# Mutations in a nanobody designed against a Peptoniphilus monooxygenase

The target was the antibiotic biosynthesis monooxygenase from Peptoniphilus.

Target sequence: MKFFTRKILTKENYNKALELLKELRDKSRLEQGCIYYDLYSDVDSPYTIIINEEWENLEFQQKHTQSEHFKRIVPLVAELVKEKSPLIRFDELKEIK

Starting nanobody, numbered sequentially along the chain: QVQLQESGGGLVQAGGSLRLSCAASGRTSSIYDMGWFRQAPGKEREFVAAIDWSGGSTNYADSVKGRFTISRDNAKNTVYLQMNSLKPEDTAVYYCAALVLRSPGDFDVYWGQGTQVTVSS

Predicted complex (target, then binder):
Amino acid sequence: MKFFTRKILTKENYNKALELLKELRDKSRLEQGCIYYDLYSDVDSPYTIIINEEWENLEFQQKHTQSEHFKRIVPLVAELVKEKSPLIRFDELKEIK
Amino acid sequence: QVQLQESGGGLVQAGGSLRLSCAASGRTSSIYDMGWFRQAPGKEREFVAAIDWSGGSTNYADSVKGRFTISRDNAKNTVYLQMNSLKPEDTAVYYCAALVLRSPGDFDVYWGQGTQVTVSS
């Protein structure tokens, strides 16, 4: 199960949000079922942090949303973002004829 | 879609106690989690405590462990923060937050307007 989202920030809030998201990343990577949890910059949006994550299945991703670090950090990041962005789920690509 | 109203803030002497309440209204059936955060003047908002909606599992910031207790009343859609052994450094505006399920794995965050807690020595 692969997930993607963008955290669109102001210049003022960027470094604080990045600090919070680095902690979320580091703790999420230690969770059972986390395949990867990565942060990227957006070359077209200088104060946007992209989160790209993969979990073995939806059950592990749901356990992630119940974790101490999720419950503590996610609201703090939400307070800092300029605008809301959805969590986008990707299905596995399948070869078709 | 969810509204949060805090109450119970005020002025208290160091060593004293206060009990904060946060009542949720609106589409409360989608609430996944609730918690308390605080913000002192000139400082960043920080986590205080959270309680999950179903299991009653609690988490606390290290600075408040052993002094503060978060609890909930599901029938009233209300969370409480019992604050004991208050210190001047606990002075802040306390905000209630709710994680509200938007779709599987995705949440909106709703905030209350905050309630002032002032601890004098």

All structures and binding outcomes below are computed predictions, with no affinity measurements behind them.

## Proline 104 to aspartate

Mutating proline 104 to aspartate in CDR3 was strongly disfavored by the calculation relative to the starting design, which remained the current lead. Pro104 had no stable target contact, yet the candidate could not be placed reliably. Proline's rigidity may have supported the loop.

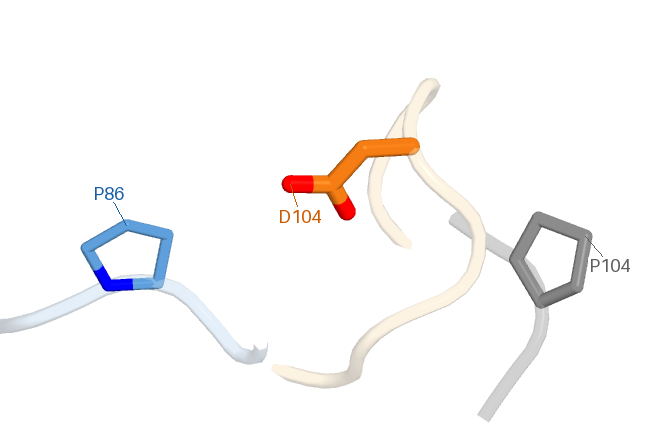
Proline 104 (gray, old) to aspartate (orange, new) near target Pro86 (blue), overlaid on the earlier pose. Each close-up shows one of several predicted models, with close polar atoms joined by dashes; a bond that most other predictions lack is treated as absent in the text.

## Arginine 102 to valine and aspartate 106 to tryptophan

Changing arginine 102 to valine and aspartate 106 to tryptophan, both in CDR3, was expected to hurt greatly. Arg102 had only grazed the target, whereas Asp106 lay against target Leu87 and hydrogen-bonded to its backbone. No dependable binding mode emerged, possibly because that bond was lost.

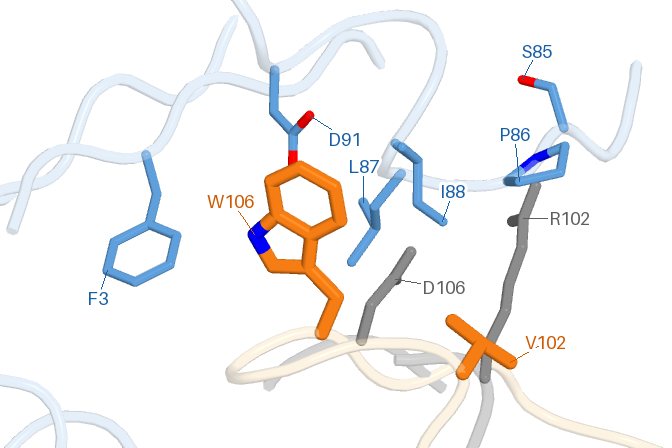
Arginine 102 to valine and aspartate 106 to tryptophan, with target Phe3, Ser85, Pro86 and Leu87.

## Phenylalanine 107 to leucine and aspartate 108 to asparagine

The CDR3 mutations phenylalanine 107 to leucine and aspartate 108 to asparagine were far inferior by the score. Phe107 had rested on target Thr65 and Phe70, and Asp108 had formed a salt bridge with target Lys84. With both the ring and the charge removed, placement was uncertain.

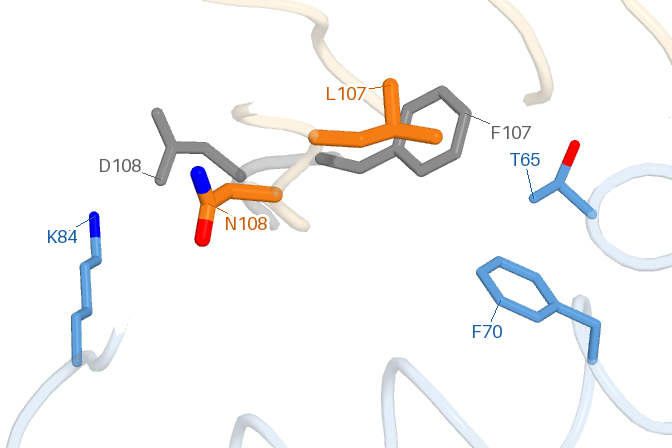
Phenylalanine 107 to leucine and aspartate 108 to asparagine on the earlier pose, with target Thr65, Phe70 and Lys84.

## Glycine 105 to glutamate and phenylalanine 107 to leucine

The calculation disfavored glycine 105 to glutamate, in CDR3, paired with phenylalanine 107 to leucine. Glu105 merely brushed target Leu87, and the smaller Leu107 kept target Phe70 but lost Thr65. The salt bridge from CDR2 Asp52 to target Lys71 also disappeared. The starting design stayed ahead.

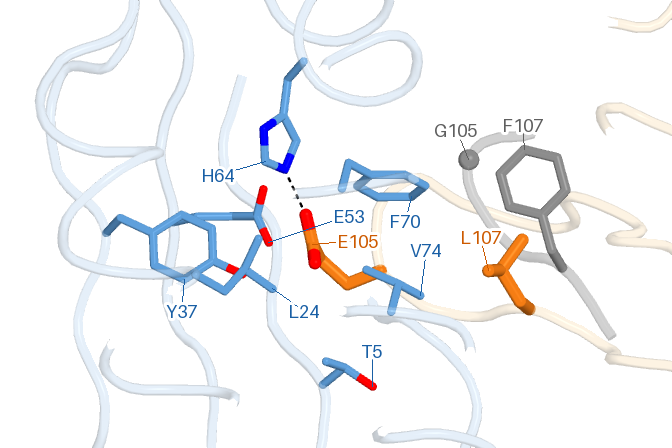
Glycine 105 to glutamate and phenylalanine 107 to leucine, with the old binder on the new pose and target residues including His64, Phe70 and Val74.

## Glycine 105 to phenylalanine

Mutating glycine 105 to phenylalanine was expected to help, and this candidate became the current lead. Glycine had skimmed target Gln61, Thr65 and Leu87, while the new ring settled against target Met1, Phe3, Leu58 and Arg89. Covering this largely nonpolar patch probably explained the gain. CDR3 Leu99 also picked up target Phe70.

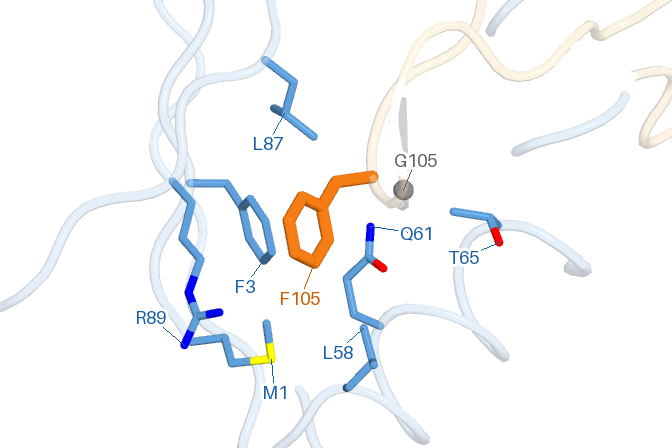
Glycine 105 to phenylalanine, with target Met1, Phe3, Leu58 and Arg89.

## Aspartate 52 to asparagine and phenylalanine 105 to glycine

Aspartate 52 to asparagine with phenylalanine 105 to glycine was far inferior to the current lead by the score. The pair removed the charge facing target Lys71 and the ring beside target Phe3, leaving no trustworthy model of the complex.

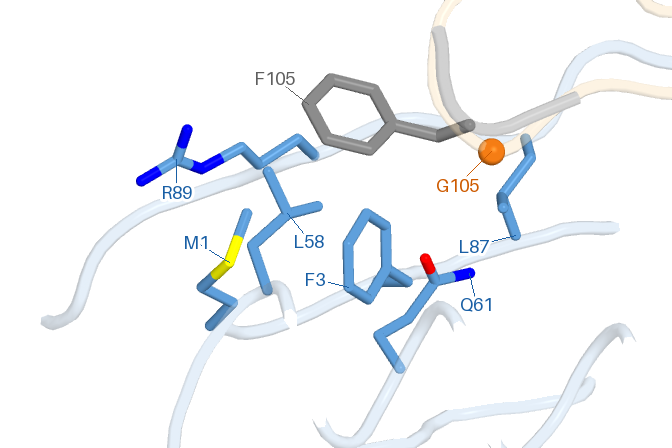
Phenylalanine 105 to glycine on the earlier pose, with target Met1, Phe3, Leu58 and Arg89.

## Phenylalanine 105 to glycine and valine 109 to proline

Combining phenylalanine 105 to glycine with valine 109 to proline was expected to hurt badly. Val109, in CDR3, had made hydrophobic contact with target Pro75 and Ala78. The candidate's position was unresolved, perhaps because proline distorted the loop while the ring at 105 was also missing.

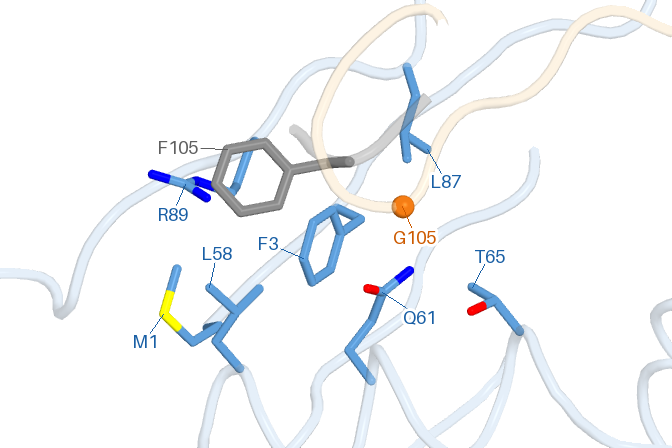
Phenylalanine 105 to glycine, with target Met1, Phe3, Leu58 and Arg89.

## Isoleucine 31 to leucine and phenylalanine 105 to glycine

The calculation heavily disfavored isoleucine 31 to leucine, in CDR1, together with phenylalanine 105 to glycine. Neither residue at 31 engaged the target consistently, and Gly105 offered only a backbone hydrogen bond to target Gln61. Binder Tyr32 lost its hold on target Thr65 and binder Asp33 its packing against Lys71, suggesting that CDR1 had shifted. The current lead kept Phe105.

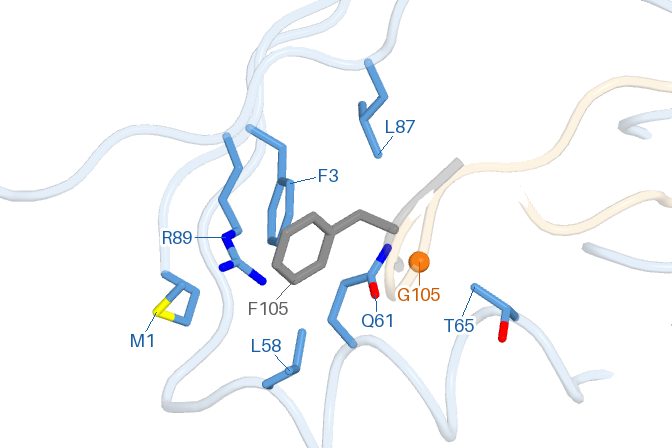
Phenylalanine 105 to glycine, with target Phe3, Leu58, Gln61 and Arg89.

## Proline 104 to aspartate and phenylalanine 107 to tyrosine

Proline 104 to aspartate with phenylalanine 107 to tyrosine was superior by the score, and both mutations entered the current lead. Asp104 added a backbone hydrogen bond to target Gln62, while Tyr107 kept target Phe70 and exchanged Thr65 for the more hydrophobic Val74. Binder Tyr32 traded its hydrogen bonds to target Thr65 and Gln66 for one to the Thr65 backbone. Target Lys71 gained a salt bridge with binder Asp33 and contact with Leu99, but lost Ala50.

Asp104 had fared poorly alone, so its effect apparently depended on Phe105, Tyr107 or both.

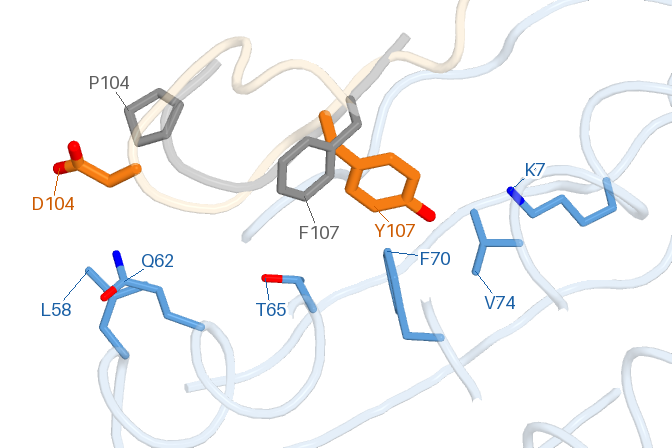
Proline 104 to aspartate and phenylalanine 107 to tyrosine, with target Gln62, Thr65, Phe70 and Val74.

## Aspartate 52 to asparagine and phenylalanine 105 to glycine

On this lead, aspartate 52 to asparagine plus phenylalanine 105 to glycine was strongly disfavored by the calculation. Asp52 had been in only slight contact with target Lys71, while Phe105 lay against target Phe3, Leu87 and Arg89, with a backbone hydrogen bond to Gln61. The candidate docked differently, with only glancing contacts at both positions.

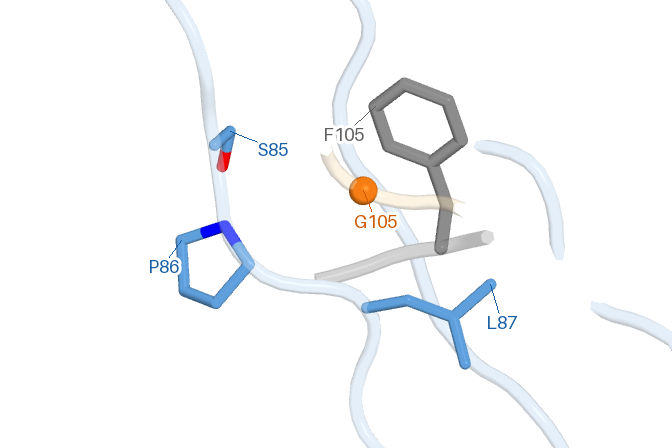
Phenylalanine 105 to glycine, with the old binder on the new pose and target Ser85, Pro86 and Leu87.

## Aspartate 52 to asparagine

By itself, aspartate 52 to asparagine was expected to hurt greatly. No reliable pose remained, which the faint contact between Asp52 and target Lys71 did not explain. Because asparagine is similar in size, the negative charge near that lysine was probably what mattered.

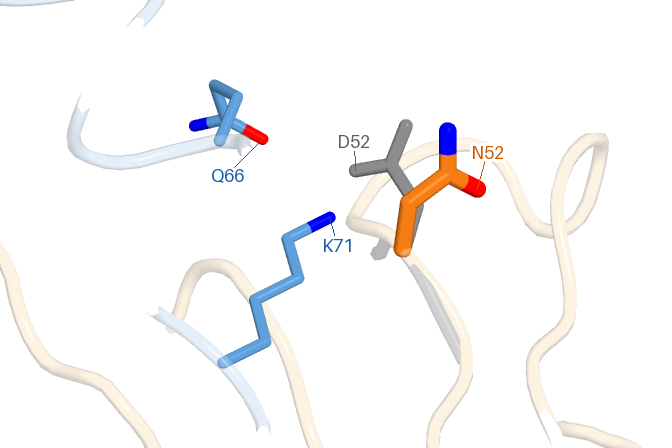
Aspartate 52 to asparagine on the earlier pose, with target Gln66 and Lys71.

## Valine 109 to phenylalanine and tyrosine 110 to aspartate

Valine 109 to phenylalanine with tyrosine 110 to aspartate, at the end of CDR3, was far inferior by the score. The nanobody reoriented, moving position 109 from target Pro75 and Ala78 to Leu58, Gln61, Gln62 and Thr65. The ring may have been too large for the original site. Position 110 had no lasting contact in either pose.

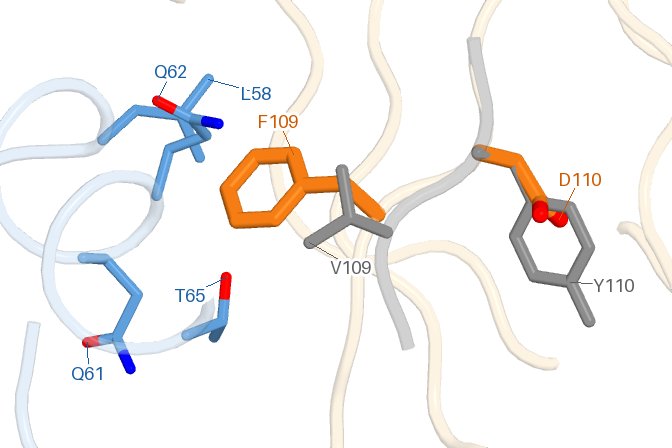
Valine 109 to phenylalanine and tyrosine 110 to aspartate, with the old binder on the new pose and target Leu58, Gln61, Gln62 and Thr65.

## Tyrosine 32 to arginine and tyrosine 110 to leucine

Mutating tyrosine 32 to arginine and tyrosine 110 to leucine was heavily disfavored by the calculation. Arg32 kept none of tyrosine's contacts with target Thr65 and Gln66, and Leu110 added none. Binder Leu99 also lost target Lys71, and Tyr107 lost target Phe70 and Val74. A positive charge may have been unwelcome on this lysine-bearing surface.

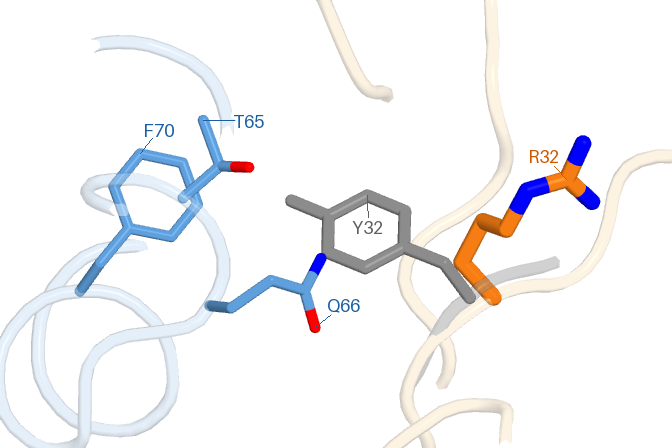
Tyrosine 32 to arginine, with target Thr65, Gln66 and Phe70.

## Alanine 97 to lysine and phenylalanine 105 to tyrosine

Alanine 97 to lysine with phenylalanine 105 to tyrosine was expected to hurt substantially, and the candidate could not be positioned with confidence. Ala97, at the base of CDR3, had just reached target Pro75, where a long charged side chain might fit poorly. The added hydroxyl at 105 could also have contributed.

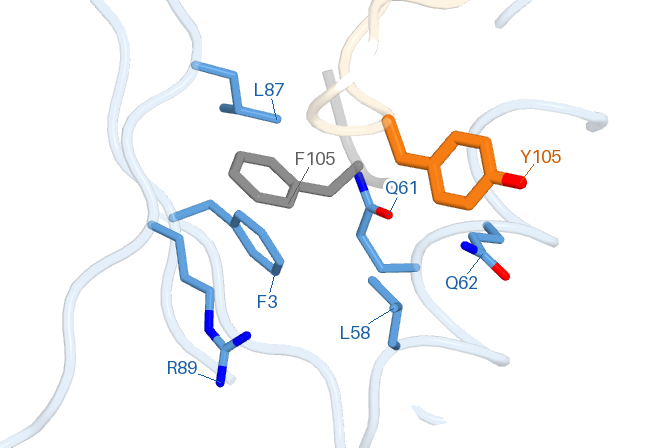
Phenylalanine 105 to tyrosine on the earlier pose, with target Phe3, Leu58, Leu87 and Arg89.

## Aspartate 33 to serine and phenylalanine 105 to glycine

Aspartate 33 to serine with phenylalanine 105 to glycine was about level by the score, and the current lead was retained. Ser33 still touched target Lys71, whose salt bridge passed to binder Asp52. Gly105 kept only the backbone bond to target Gln61, and the contacts of binder Leu99 with Phe70 and Asp104 with Gln62 were lost. Target Lys84, however, gained a salt bridge with binder Asp106 and a hydrogen bond with the Tyr107 backbone. These polar contacts may have offset the missing ring.

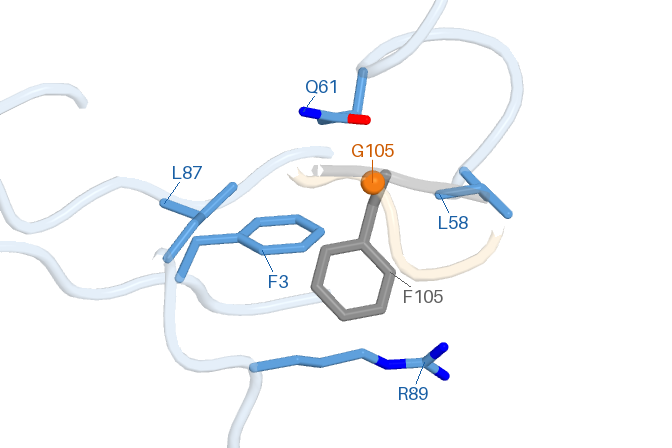
Phenylalanine 105 to glycine, with target Phe3, Gln61, Leu87 and Arg89.

## Tyrosine 32 to glutamine and leucine 99 to isoleucine

The calculation favored tyrosine 32 to glutamine with leucine 99 to isoleucine, and this candidate became the current lead. Gln32 preserved tyrosine's contacts and added a second hydrogen bond to target Thr65. Ile99 kept target Phe70 and moved from Lys71 to Pro75, a plausibly better match for a nonpolar side chain. Target Lys71 lost its salt bridge to binder Asp33 but gained one to Asp52, along with a hydrogen bond to Asn59 and packing against Ala50. Neither mutation was tested alone.

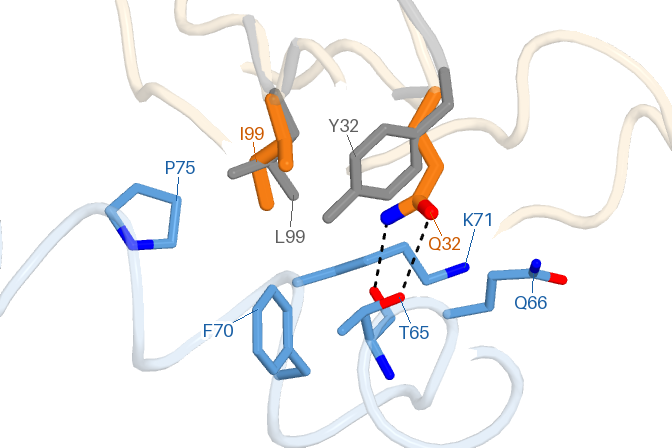
Tyrosine 32 to glutamine and leucine 99 to isoleucine, with target Thr65, Gln66, Phe70, Lys71 and Pro75.

## Phenylalanine 105 to aspartate and tyrosine 107 to tryptophan

Phenylalanine 105 to aspartate with tyrosine 107 to tryptophan was inferior by the score and was dropped. Asp105 and binder Asp106 formed salt bridges with target Arg89 and Lys84, respectively, and Trp107 extended its contacts to target Thr65, Lys84 and Leu87. These gains apparently did not make up for losing the ring against target Phe3 and the backbone bonds from binder positions 104 and 105 to Gln62 and Gln61.

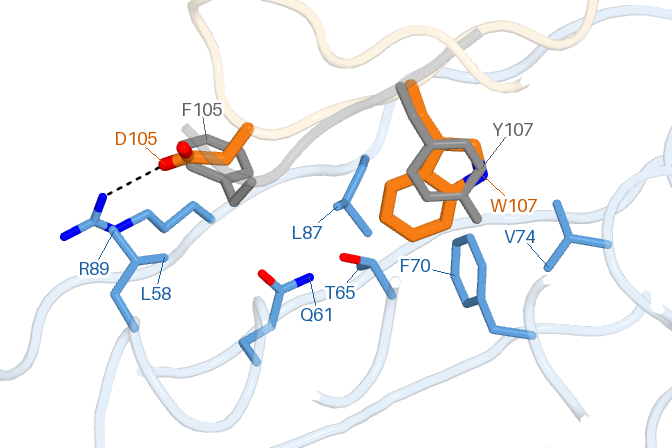
Phenylalanine 105 to aspartate and tyrosine 107 to tryptophan, with target Thr65, Phe70, Val74, Leu87 and Arg89.

## Phenylalanine 105 to tryptophan

Phenylalanine 105 to tryptophan was expected to make little difference, so the current lead stood. Trp105 kept phenylalanine's contacts, reached target Leu58 and hydrogen-bonded to the backbone of target Leu87. The site accepted the larger ring, but the extra contacts brought no clear predicted benefit.

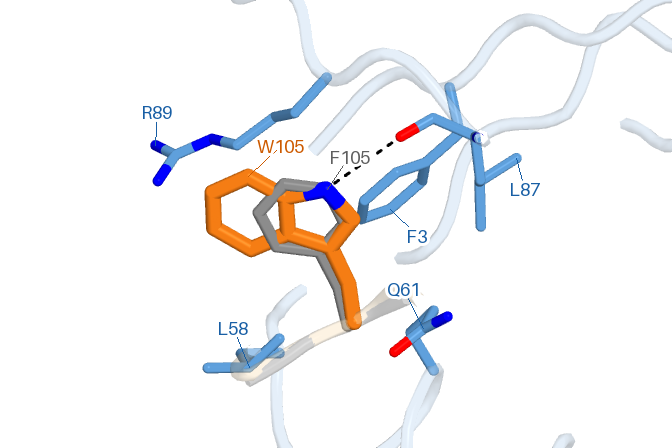
Phenylalanine 105 to tryptophan, with target Phe3, Leu58, Gln61, Leu87 and Arg89.

## Final design and target preferences

The best design carried tyrosine 32 to glutamine, leucine 99 to isoleucine, proline 104 to aspartate, glycine 105 to phenylalanine and phenylalanine 107 to tyrosine. It was far superior to the start by the score, with a confidently predicted interface.

Final sequence: QVQLQESGGGLVQAGGSLRLSCAASGRTSSIQDMGWFRQAPGKEREFVAAIDWSGGSTNYADSVKGRFTISRDNAKNTVYLQMNSLKPEDTAVYYCAAIVLRSDFDYDVYWGQGTQVTVSS

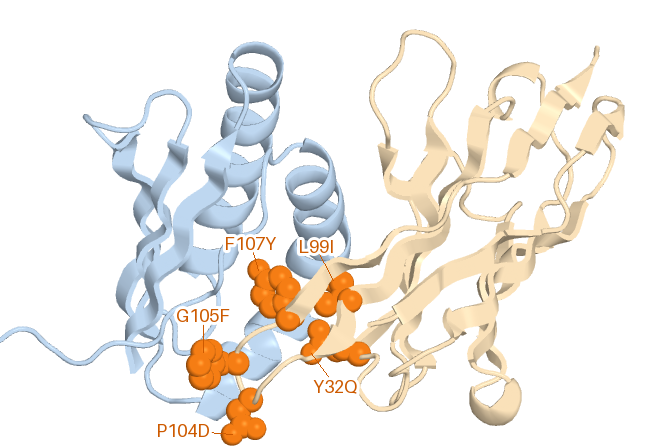
The final complex, with the target pale blue, the binder pale orange and the mutated side chains as orange spheres.

The predictions favored a hydrophobic CDR3 face: phenylalanine or tryptophan at 105 against target Phe3, Leu87 and Arg89, tyrosine at 107 against Phe70 and Val74, and aliphatic Ile99 and Val109 around Pro75. The ring at 105 was the only gain isolated by a single mutation, although one candidate held level without it. The unmutated framework residues Phe37, Arg45 and Trp111 extended the interface over target Pro75, Leu76 and Glu79.

Around that face, the favored design placed a neutral hydrogen-bonding side chain at 32 for target Thr65, and aspartates at 52 for Lys71, at 106 for the Leu87 backbone and at 108 for Lys84. Asp104 was favored only alongside Phe105 and Tyr107.

The predictions argued most directly against neutralizing Asp52. On the weaker evidence of paired mutations, they also disfavored acidic residues at 105, basic residues at 32 or 97, tryptophan at 106, leucine at 107, and proline or phenylalanine at 109.